# Antibody Fv variants against ribosomal protein bS6

A tryptophan, the only one in the target sequence, lies on the β-sheet that formed most of this binding site, among charged and aliphatic side chains. The target was small ribosomal subunit protein bS6 from Halobacteroidaceae, and the binder was an antibody Fv. All structures and mutational effects described here came from computation, and none was measured experimentally.

Target sequence: MRKYETMFILNSDLEEEATESLVEKLTGVIADNDGELVDVDEWGTKELAYEINDQKAGYYTVVNFEGTPATVNELKRNYKINDNVMRYIVLRDE

Starting design: VH: QVQLVQSGAEVKKPGSSVKVSCKASGGTFIYVAFHWVRQAPGQGLEWIGRIKLKSGKTNYNQKFKGRATITADKSTSTAYMELSSLRSEDTAVYYCARDGDGVYFYLGYWGQGTLVTVSS VL: QIQLTQSPSSLSASVGDRVTITCSASSSVFDVYWYQQKPGKAPKAWIYYTDILESGVPSRFSGSGSGTDYTLTISSLQPEDFATYYCQQANSIPFTFGGGTKVEIK

This is the structural model for those sequences.
């Protein structure tokens, strides 16, 4: 198990319930793939420093978790296939 | 506009410690980290570590493990970096930097730098 | 940890020239960030997320790349572009910088 931090930005056009569901889906990928959530910090809707897909705002979530390379690979796959994930970053925390 | 103002230059003897401060003003975004980066004369940039202002969580470059201590005071928006057991190789300009607004791990704002000179 | 190799380490070019600086990572990264530093001054944030210009950066600058290979390009070099440019990765701790590329104007 290794420590990771990820941040993802969701499409701000999503309704509140859809946003909550997608956050739960993406964080659930970690638990479903031999990971353990340490902290989920939802920053909420924030103005972007730049436009992404003609959006000037996004819904930010930062997650600290423990997992394996397989955990991270599956998380990245889920980020890539979901059109409502506008941007993401994954940091290996040691 | 966000400004980072650092404490003044220091001259230190080998084996001593230095503590550099970095006070931020002009910003309201609370989900930021403060980073410390140094630059030896004529050399490139070297990341020392960061502290998340809200949680106080830190991460360090292993090169400085046991010598660098990064802290913050939320009430004054001030970050500190203390480097102990100083050697001549620690002579450098020490920069504080803050994450860009909504751009994670990007050093969006930089302090003016603090020259630390370690000499006998 | 991830090493970033910048090339060239220095270059000298004429006003109006197209300049390309490369940043090569020892393993795949999502993005790089770029900083401009002039002599005696702190670095300035320049390009983030590989290709997005910081506010106030002239449009003659561009960034591109993916995986292990990234570039910063100046389409028509100007005298004020004299500086050292650094790339940075944030894929794993420690965050690392390239060794810098010094751009000199003839």
């Amino acid at each position: 198990m290794r420590k990771y931090e990820t941040m993802f930005i969701l499409n701000s056009d999503l309704e509140e319930e859809a946003t909550e569901s997608l956050v739960e889906k993406l964080t659930g990928v970690i638990a479903d793939n031999d990971g353990e959530l340490v902290d989920v910090d939802e920053w909420g809707t924030k103005e972007l420093a730049y436009e992404i897909n003609d959006q000037k705002a996004g819904y930010y979530t930062v997650v600290n978790f423990e997992g394996t390379p397989a955990t991270v690979n599956e998380l990245k796959r889920n980020y890539k296939i979901n059109d409502n994930v506008m941007r993401y970053i994954v940091l290996r925390d040691e | 506009q966000v400004q980072l103002v650092q404490s003044g230059a220091e001259v230190k003897k080998p084996g001593s410690s230095v503590k550099v401060s970095c006070k931020a003003s002009g910003g309201t975004f609370i989900y930021v980290a403060f980073h410390w980066v140094r630059q030896a004369p004529g050399q490139g940039l070297e990341w020392i570590g960061r502290i998340k202002l809200k949680s106080g969580k830190t991460n360090y470059n292993q090169k400085f493990k046991g010598r660098a201590t990064i802290t913050a005071d939320k009430s004054t928006s001030t970050a500190y970096m203390e480097l102990s057991s100083l050697r001549s190789e620690d002579t450098a300009v020490y920069y504080c930097a803050r994450d860009g607004d909504g751009v994670y791990f990007y050093l969006g704002y930089w302090g003016q730098g603090t020259l630390v000179t370690v000499s006998s | 940890q991830i090493q970033l190799t910048q090339s060239p380490s220095s270059l000298s070019a004429s006003v109006g020239d197209r300049v390309t600086i490369t940043c090569s990572a020892s393993s795949s990264v999502f993005d790089v960030y770029w900083y401009q530093q002039k002599p005696g001054k702190a670095p300035k944030a320049w390009i983030y997320y590989t290709d997005i210009l910081e506010s106030g950066v002239p449009s003659r600058f561009s960034g591109s790349g993916s995986g292990t290979d990234y570039t910063l390009t100046i389409s028509s070099l100007q005298p004020e572009d004299f500086a050292t440019y650094y790339c940075q990765q944030a894929n794993s701790i420690p965050f690392t910088f390239g060794g810098g590329t010094k751009v000199e104007i003839k």

Binder residues carry the prefix H: (heavy chain) or L: (light chain), and target residues carry none. Numbering is sequential along each chain and follows no antibody scheme. Each step was made on the best design so far and compared with it.

## CDR-L1 and CDR-H1

Step 1 combined L:Asp31→Tyr and L:Tyr33→Arg in CDR-L1, where the original residues only grazed Arg87 and Ile89, respectively. Predicted binding was essentially unchanged, and the pair was not kept. The tyrosine hydrogen-bonded to the Tyr88 backbone, the arginine remained marginal, and L:Ile93 lost its packing against Asp93, so gains and losses may have cancelled.

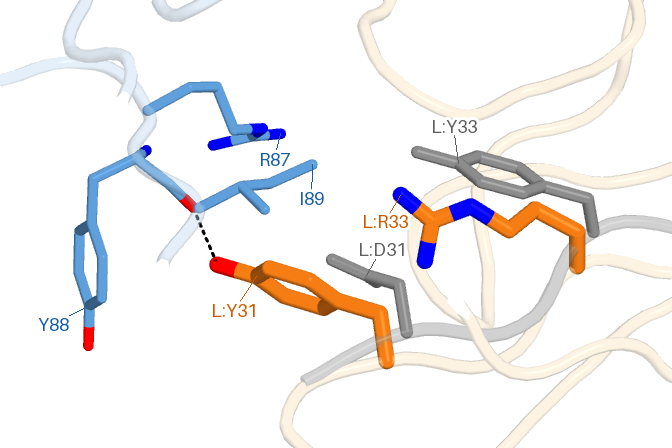
L:Asp31→Tyr and L:Tyr33→Arg near Arg87, Tyr88 and Ile89, with old side chains gray, new ones orange and target residues blue. Throughout, dashed lines are the polar contacts of just the one model drawn; the discussion ignores those that don't recur across predictions.

In step 2, H:Tyr31→His replaced a CDR-H1 ring that rested against Trp43 and Lys46. The mutation was predicted to improve binding and was carried forward. Histidine still packed against Trp43 and also hydrogen-bonded to it, while L:Tyr49 gained contact with Ile89. A smaller ring with polar nitrogens probably suited this edge of the sheet.

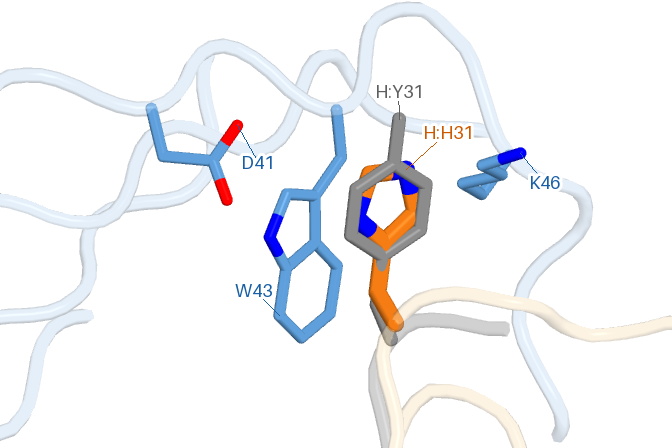
H:Tyr31→His beside Asp41, Trp43 and Lys46.

## The strand around Arg92 and its neighbours

Step 3 paired H:Asn59→Leu in CDR-H2 with L:Asn91→Tyr in CDR-L3. The former asparagine had hydrogen-bonded to Asp93, and the latter had bonded to Arg92, backbone to backbone. The predicted effect was strongly negative, and both mutations were dropped. The complex could not be modelled reliably, leaving no contacts from which to apportion the loss.

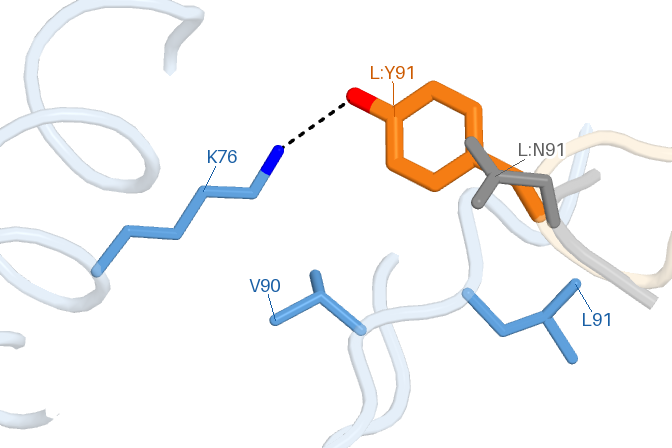
L:Asn91→Tyr with Lys76, Val90 and Leu91.

Step 4 introduced L:Phe30→Lys in CDR-L1 and L:Tyr49→Trp in CDR-L2. The phenylalanine had touched Lys76, Tyr88 and Val90, and the tyrosine Tyr50, Arg87 and Ile89. Together the mutations were expected to help, and both were retained. Lysine kept only the Tyr88 contact, tryptophan lay against Ile9, Ile52 and Arg87, and a salt bridge from L:Asp31 to Arg87 was lost. The larger indole may have covered hydrophobic surface better, although neither mutation was tested alone.

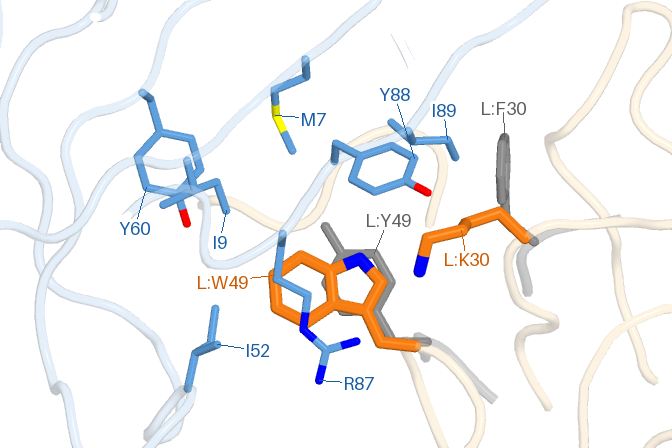
L:Tyr49→Trp and L:Phe30→Lys among Ile9, Ile52, Arg87, Tyr88 and Ile89.

In step 5, H:Lys52→Leu changed a CDR-H2 residue that formed a salt bridge with Glu5. This was predicted to impair binding, so lysine stayed. Leucine found no stable partner on the target. H:Lys57 took up a salt bridge to Glu5 and a hydrogen bond to Asn64, but apparently could not substitute for a positive charge at position 52.

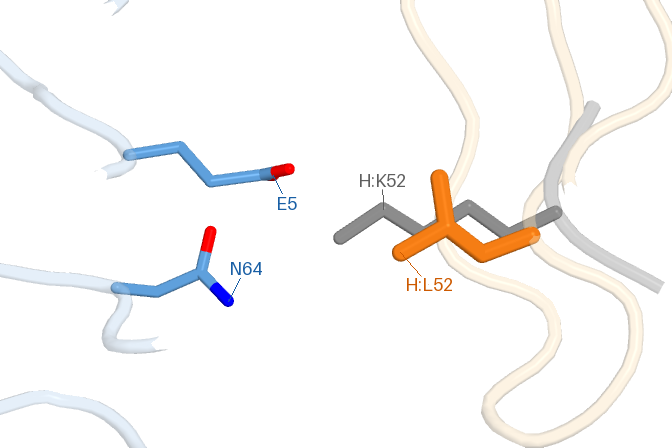
H:Lys52→Leu near Glu5 and Asn64.

Step 6 joined the reversion L:Trp49→Tyr to L:Asn91→Pro, altering the ring against Ile9, Ile52 and Arg87 and the backbone partner of Arg92. The combination was expected to hurt severely and was set aside. No dependable binding geometry emerged. Because tyrosine had been accommodated at position 49 earlier, proline was the likelier cause.

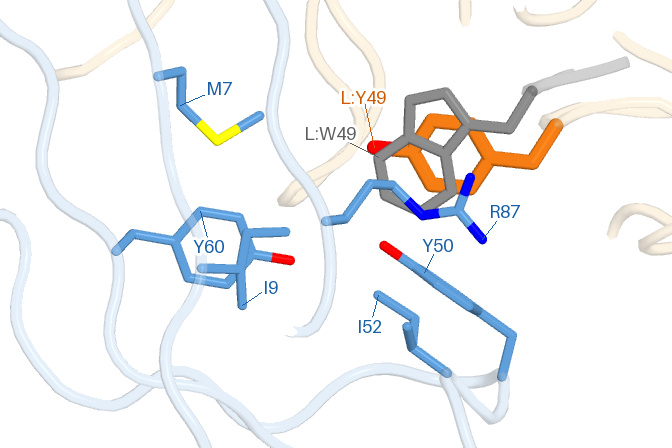
L:Trp49→Tyr with Ile9, Tyr50, Ile52 and Arg87.

## Across the sheet from Trp43 to Leu91

Step 7 was the reversion H:His31→Tyr, at the residue that packed against and hydrogen-bonded to Trp43. Its predicted effect was negative, and histidine was kept. Tyrosine spread over Asp41, Trp43 and Lys46 but made no hydrogen bond. As in step 2, a polar interaction seemed to matter more here than broader packing.

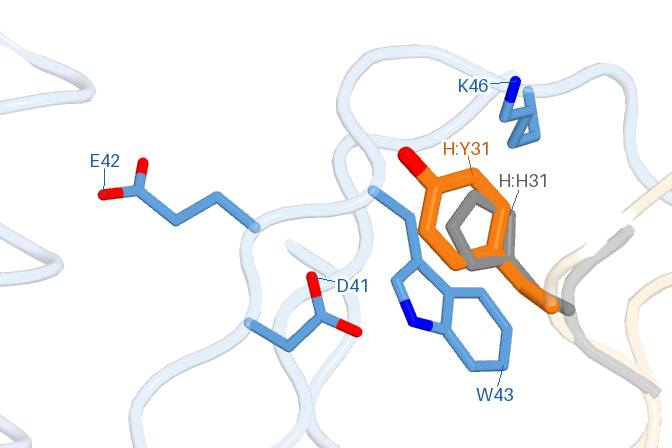
H:His31→Tyr beside Asp41, Glu42, Trp43 and Lys46.

In step 8, H:Phe105→Tyr added a hydroxyl to the CDR-H3 ring that sat on Glu5, Ile89 and Leu91. Binding was predicted to improve, and this variant became the best design so far. Tyrosine preserved that packing, reached Met7 and hydrogen-bonded to Glu5, which the neighbouring H:Tyr104 released. L:Lys30 also gained contact with Ile89. The benefit plausibly came from one side chain serving both the carboxylate and the hydrophobic patch beside it.

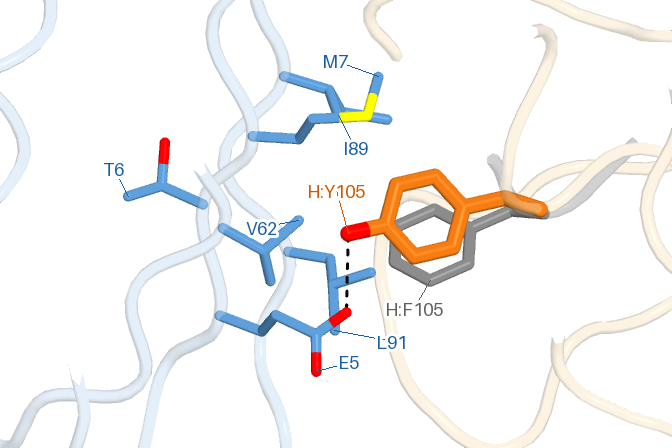
H:Phe105→Tyr over Glu5, Met7, Ile89 and Leu91.

Step 9 tested L:Asn91→Ile, at the residue whose main chain paired with that of Arg92. The mutation was expected to hurt and was not adopted. The backbone bond survived, but L:Lys30 lost Ile89 and L:Trp49 lost Ile9, while H:Tyr104 gained Tyr60. The branched side chain may have shifted how the light chain sat.

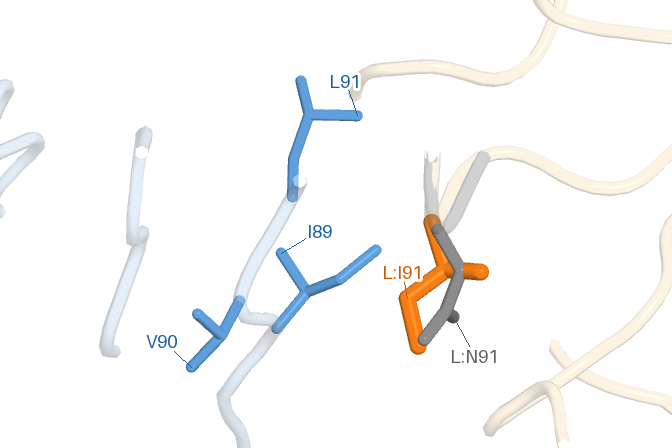
L:Asn91→Ile next to Ile89, Val90 and Leu91.

Step 10 made L:Asn91→Pro alone, at the same partner of Arg92. It was predicted to impair binding greatly, and asparagine remained. The Fv could not be placed with confidence, so proline was sufficient for a loss like that in step 6. Its rigid ring may have distorted CDR-L3 in this design, but no contacts were available to confirm that.

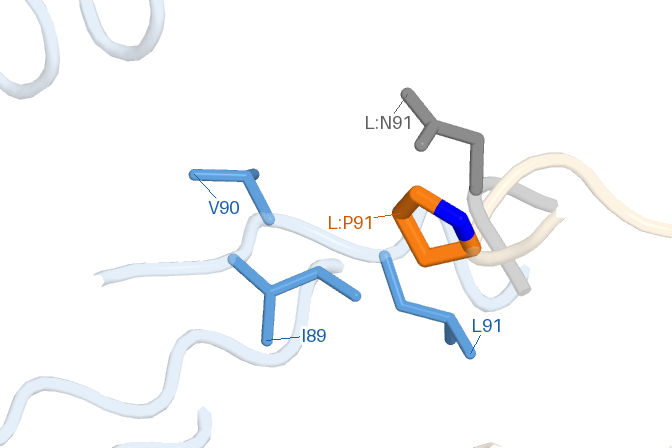
L:Asn91→Pro next to Ile89, Val90 and Leu91.

In step 11, H:Tyr105→Asn put a small amide in place of the ring that hydrogen-bonded to Glu5 and covered Met7, Ile89 and Leu91. The predicted effect was large and negative, so tyrosine was retained. Asparagine scarcely reached Glu5 and Leu91. Although H:Tyr104 resumed its bond to Glu5, this apparently could not make up for the uncovered hydrophobic patch.

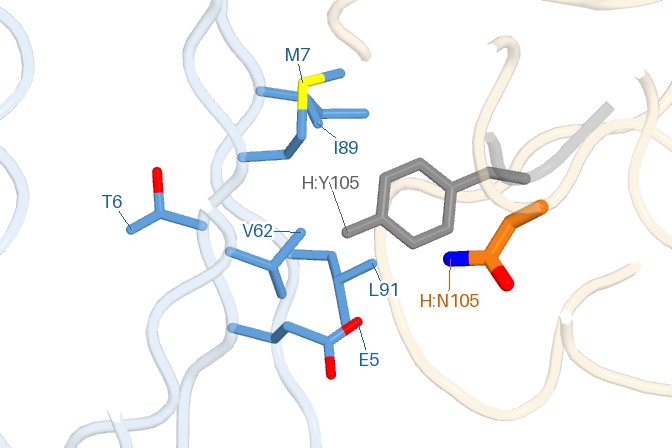
H:Tyr105→Asn over Glu5, Met7, Ile89 and Leu91.

## Lys46 and the CDR3 loops

Step 12 introduced H:Phe29→Asp in CDR-H1, where the phenyl ring had leaned on Lys46. This mutation was expected to help and was carried forward. Aspartate formed a salt bridge with Lys46, H:His31 switched its hydrogen bond from Trp43 to Lys46, and H:Tyr104 gained packing against Lys46 and Tyr60. Pairing the lysine's charge probably outweighed the contacts lost between H:Lys52 and Asn64 and between L:Trp49 and Ile9.

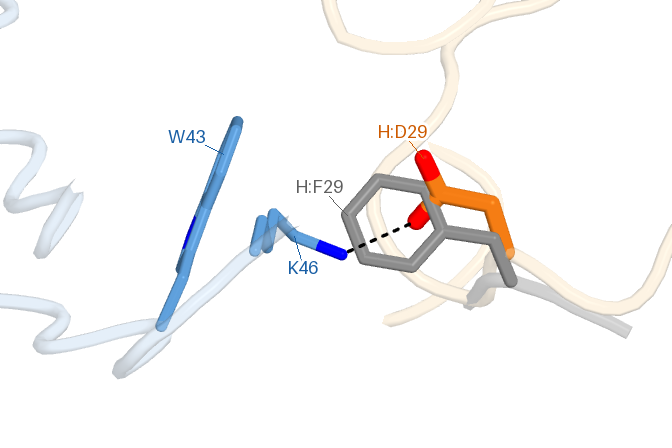
H:Phe29→Asp beside Trp43 and Lys46.

In step 13, H:Tyr105→Ile placed an aliphatic side chain where tyrosine had engaged Glu5, Met7, Ile89 and Leu91. It was predicted to impair binding and was discarded. Isoleucine touched only Ile89, and H:Tyr104 left Lys46 and Tyr60 for Glu5 and Ile89. The bond from H:His31 to Lys46 also disappeared. Hydrophobicity alone seemed insufficient without the reach and hydroxyl of tyrosine.

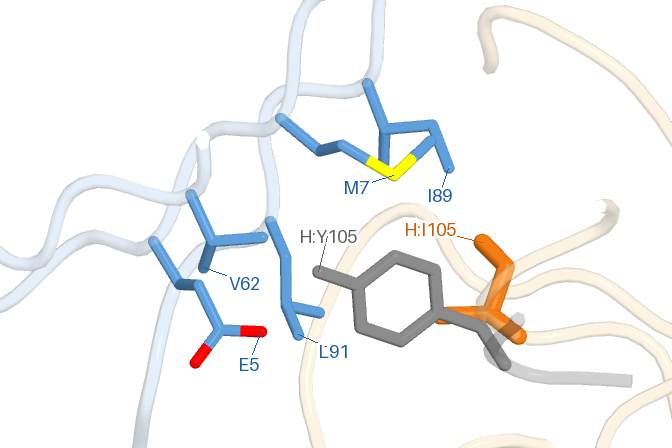
H:Tyr105→Ile over Glu5, Met7, Ile89 and Leu91.

Step 14 combined H:Tyr104→Pro with L:Asn91→Pro. The CDR-H3 tyrosine had contacted Met7, Trp43, Lys46 and Tyr60, and the asparagine the Arg92 backbone. The predicted effect was roughly neutral, and the best design so far stood. H:Pro104 still met Met7 and Trp43, L:Pro91 held the backbone bond, and H:Lys52 regained Asn64. Proline at position 91 was therefore tolerated in this setting, a contrast with step 10 that the contacts did not explain.

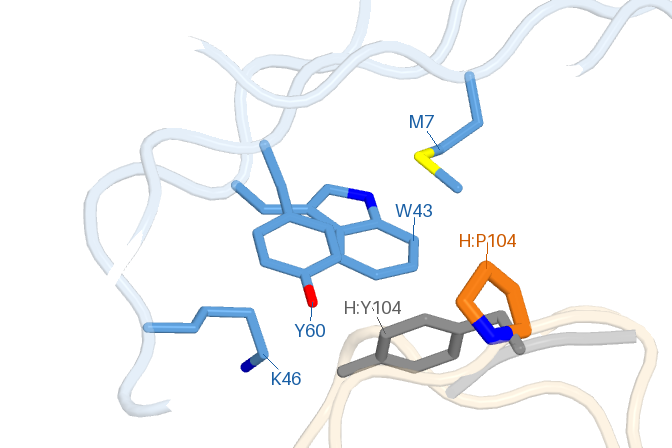
H:Tyr104→Pro with Met7, Trp43, Lys46 and Tyr60.

Step 15 brought together H:His31→Tyr and L:Asn91→Glu. Histidine had packed against Trp43 and Lys46 and hydrogen-bonded to the latter, while asparagine paired with the Arg92 backbone. The pair was expected to hurt and was not kept. Glutamate maintained the backbone bond and added a salt bridge to Lys76, whereas tyrosine touched only Trp43. Losing the histidine's hydrogen bond was a plausible cause, given step 7, but the glutamate's own effect was not isolated.

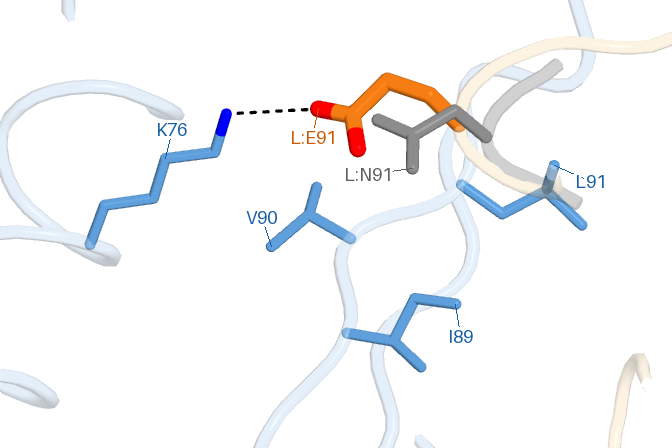
L:Asn91→Glu with Lys76, Ile89, Val90 and Leu91.

In step 16, L:Ser92→Tyr enlarged a CDR-L3 residue that had only brushed Leu91 and Arg92. Binding was predicted to stay about the same, and serine was kept. Tyrosine packed against Arg92, and L:Asn91 gained contact with Ile89 and a bond to the Val90 backbone. The separation of L:Tyr48 from Tyr50 may have offset these gains.

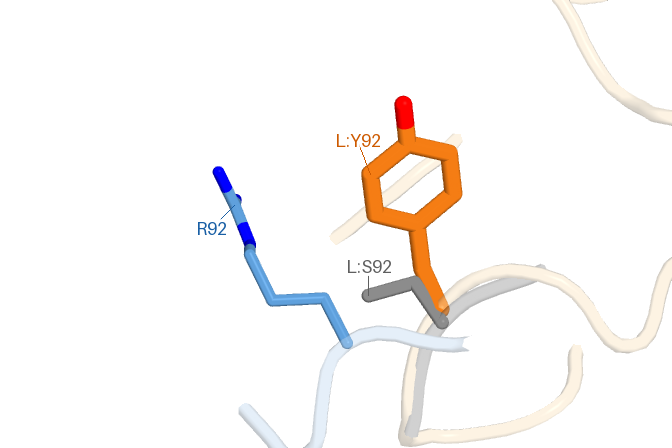
L:Ser92→Tyr beside Arg92.

## The whole interface

The best design overall came from step 12 and was predicted to bind far better than the start. It carried H:Phe29→Asp, H:Tyr31→His, H:Phe105→Tyr, L:Phe30→Lys and L:Tyr49→Trp.

Final design: VH: QVQLVQSGAEVKKPGSSVKVSCKASGGTDIHVAFHWVRQAPGQGLEWIGRIKLKSGKTNYNQKFKGRATITADKSTSTAYMELSSLRSEDTAVYYCARDGDGVYYYLGYWGQGTLVTVSS VL: QIQLTQSPSSLSASVGDRVTITCSASSSVKDVYWYQQKPGKAPKAWIYWTDILESGVPSRFSGSGSGTDYTLTISSLQPEDFATYYCQQANSIPFTFGGGTKVEIK

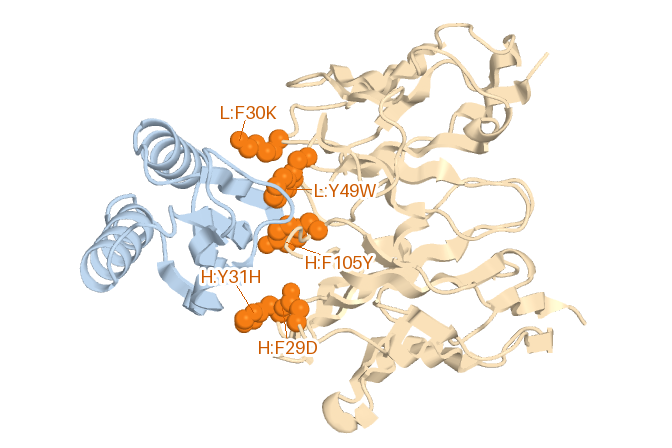
The final complex, with the target pale blue, the binder pale orange and side chains that differ from the start as orange spheres.

At the centre of the sheet, the predictions favored an aromatic hydrogen-bond donor, H:Tyr105, that engaged Glu5 while covering Met7, Ile89 and Leu91. Around it they favored complementary charges, with H:Lys52 joining H:Arg50 at Glu5 and H:Asp29 facing Lys46, and a compact polar ring, H:His31, beside Trp43 and Lys46. In the light chain, L:Lys30 at Tyr88 and L:Trp49 at Arg87 were favored as a pair. L:Asn91 and L:Ile93 bonded to the Arg92 backbone, and no variant that replaced this asparagine was predicted to do better.

The predictions argued against small or aliphatic replacements for H:Tyr105, leucine for H:Lys52, tyrosine for H:His31, and isoleucine or, in most settings, proline for L:Asn91. Extra tyrosines at the lightly engaged L:Asp31 and L:Ser92 added contacts without a predicted benefit in the variants examined.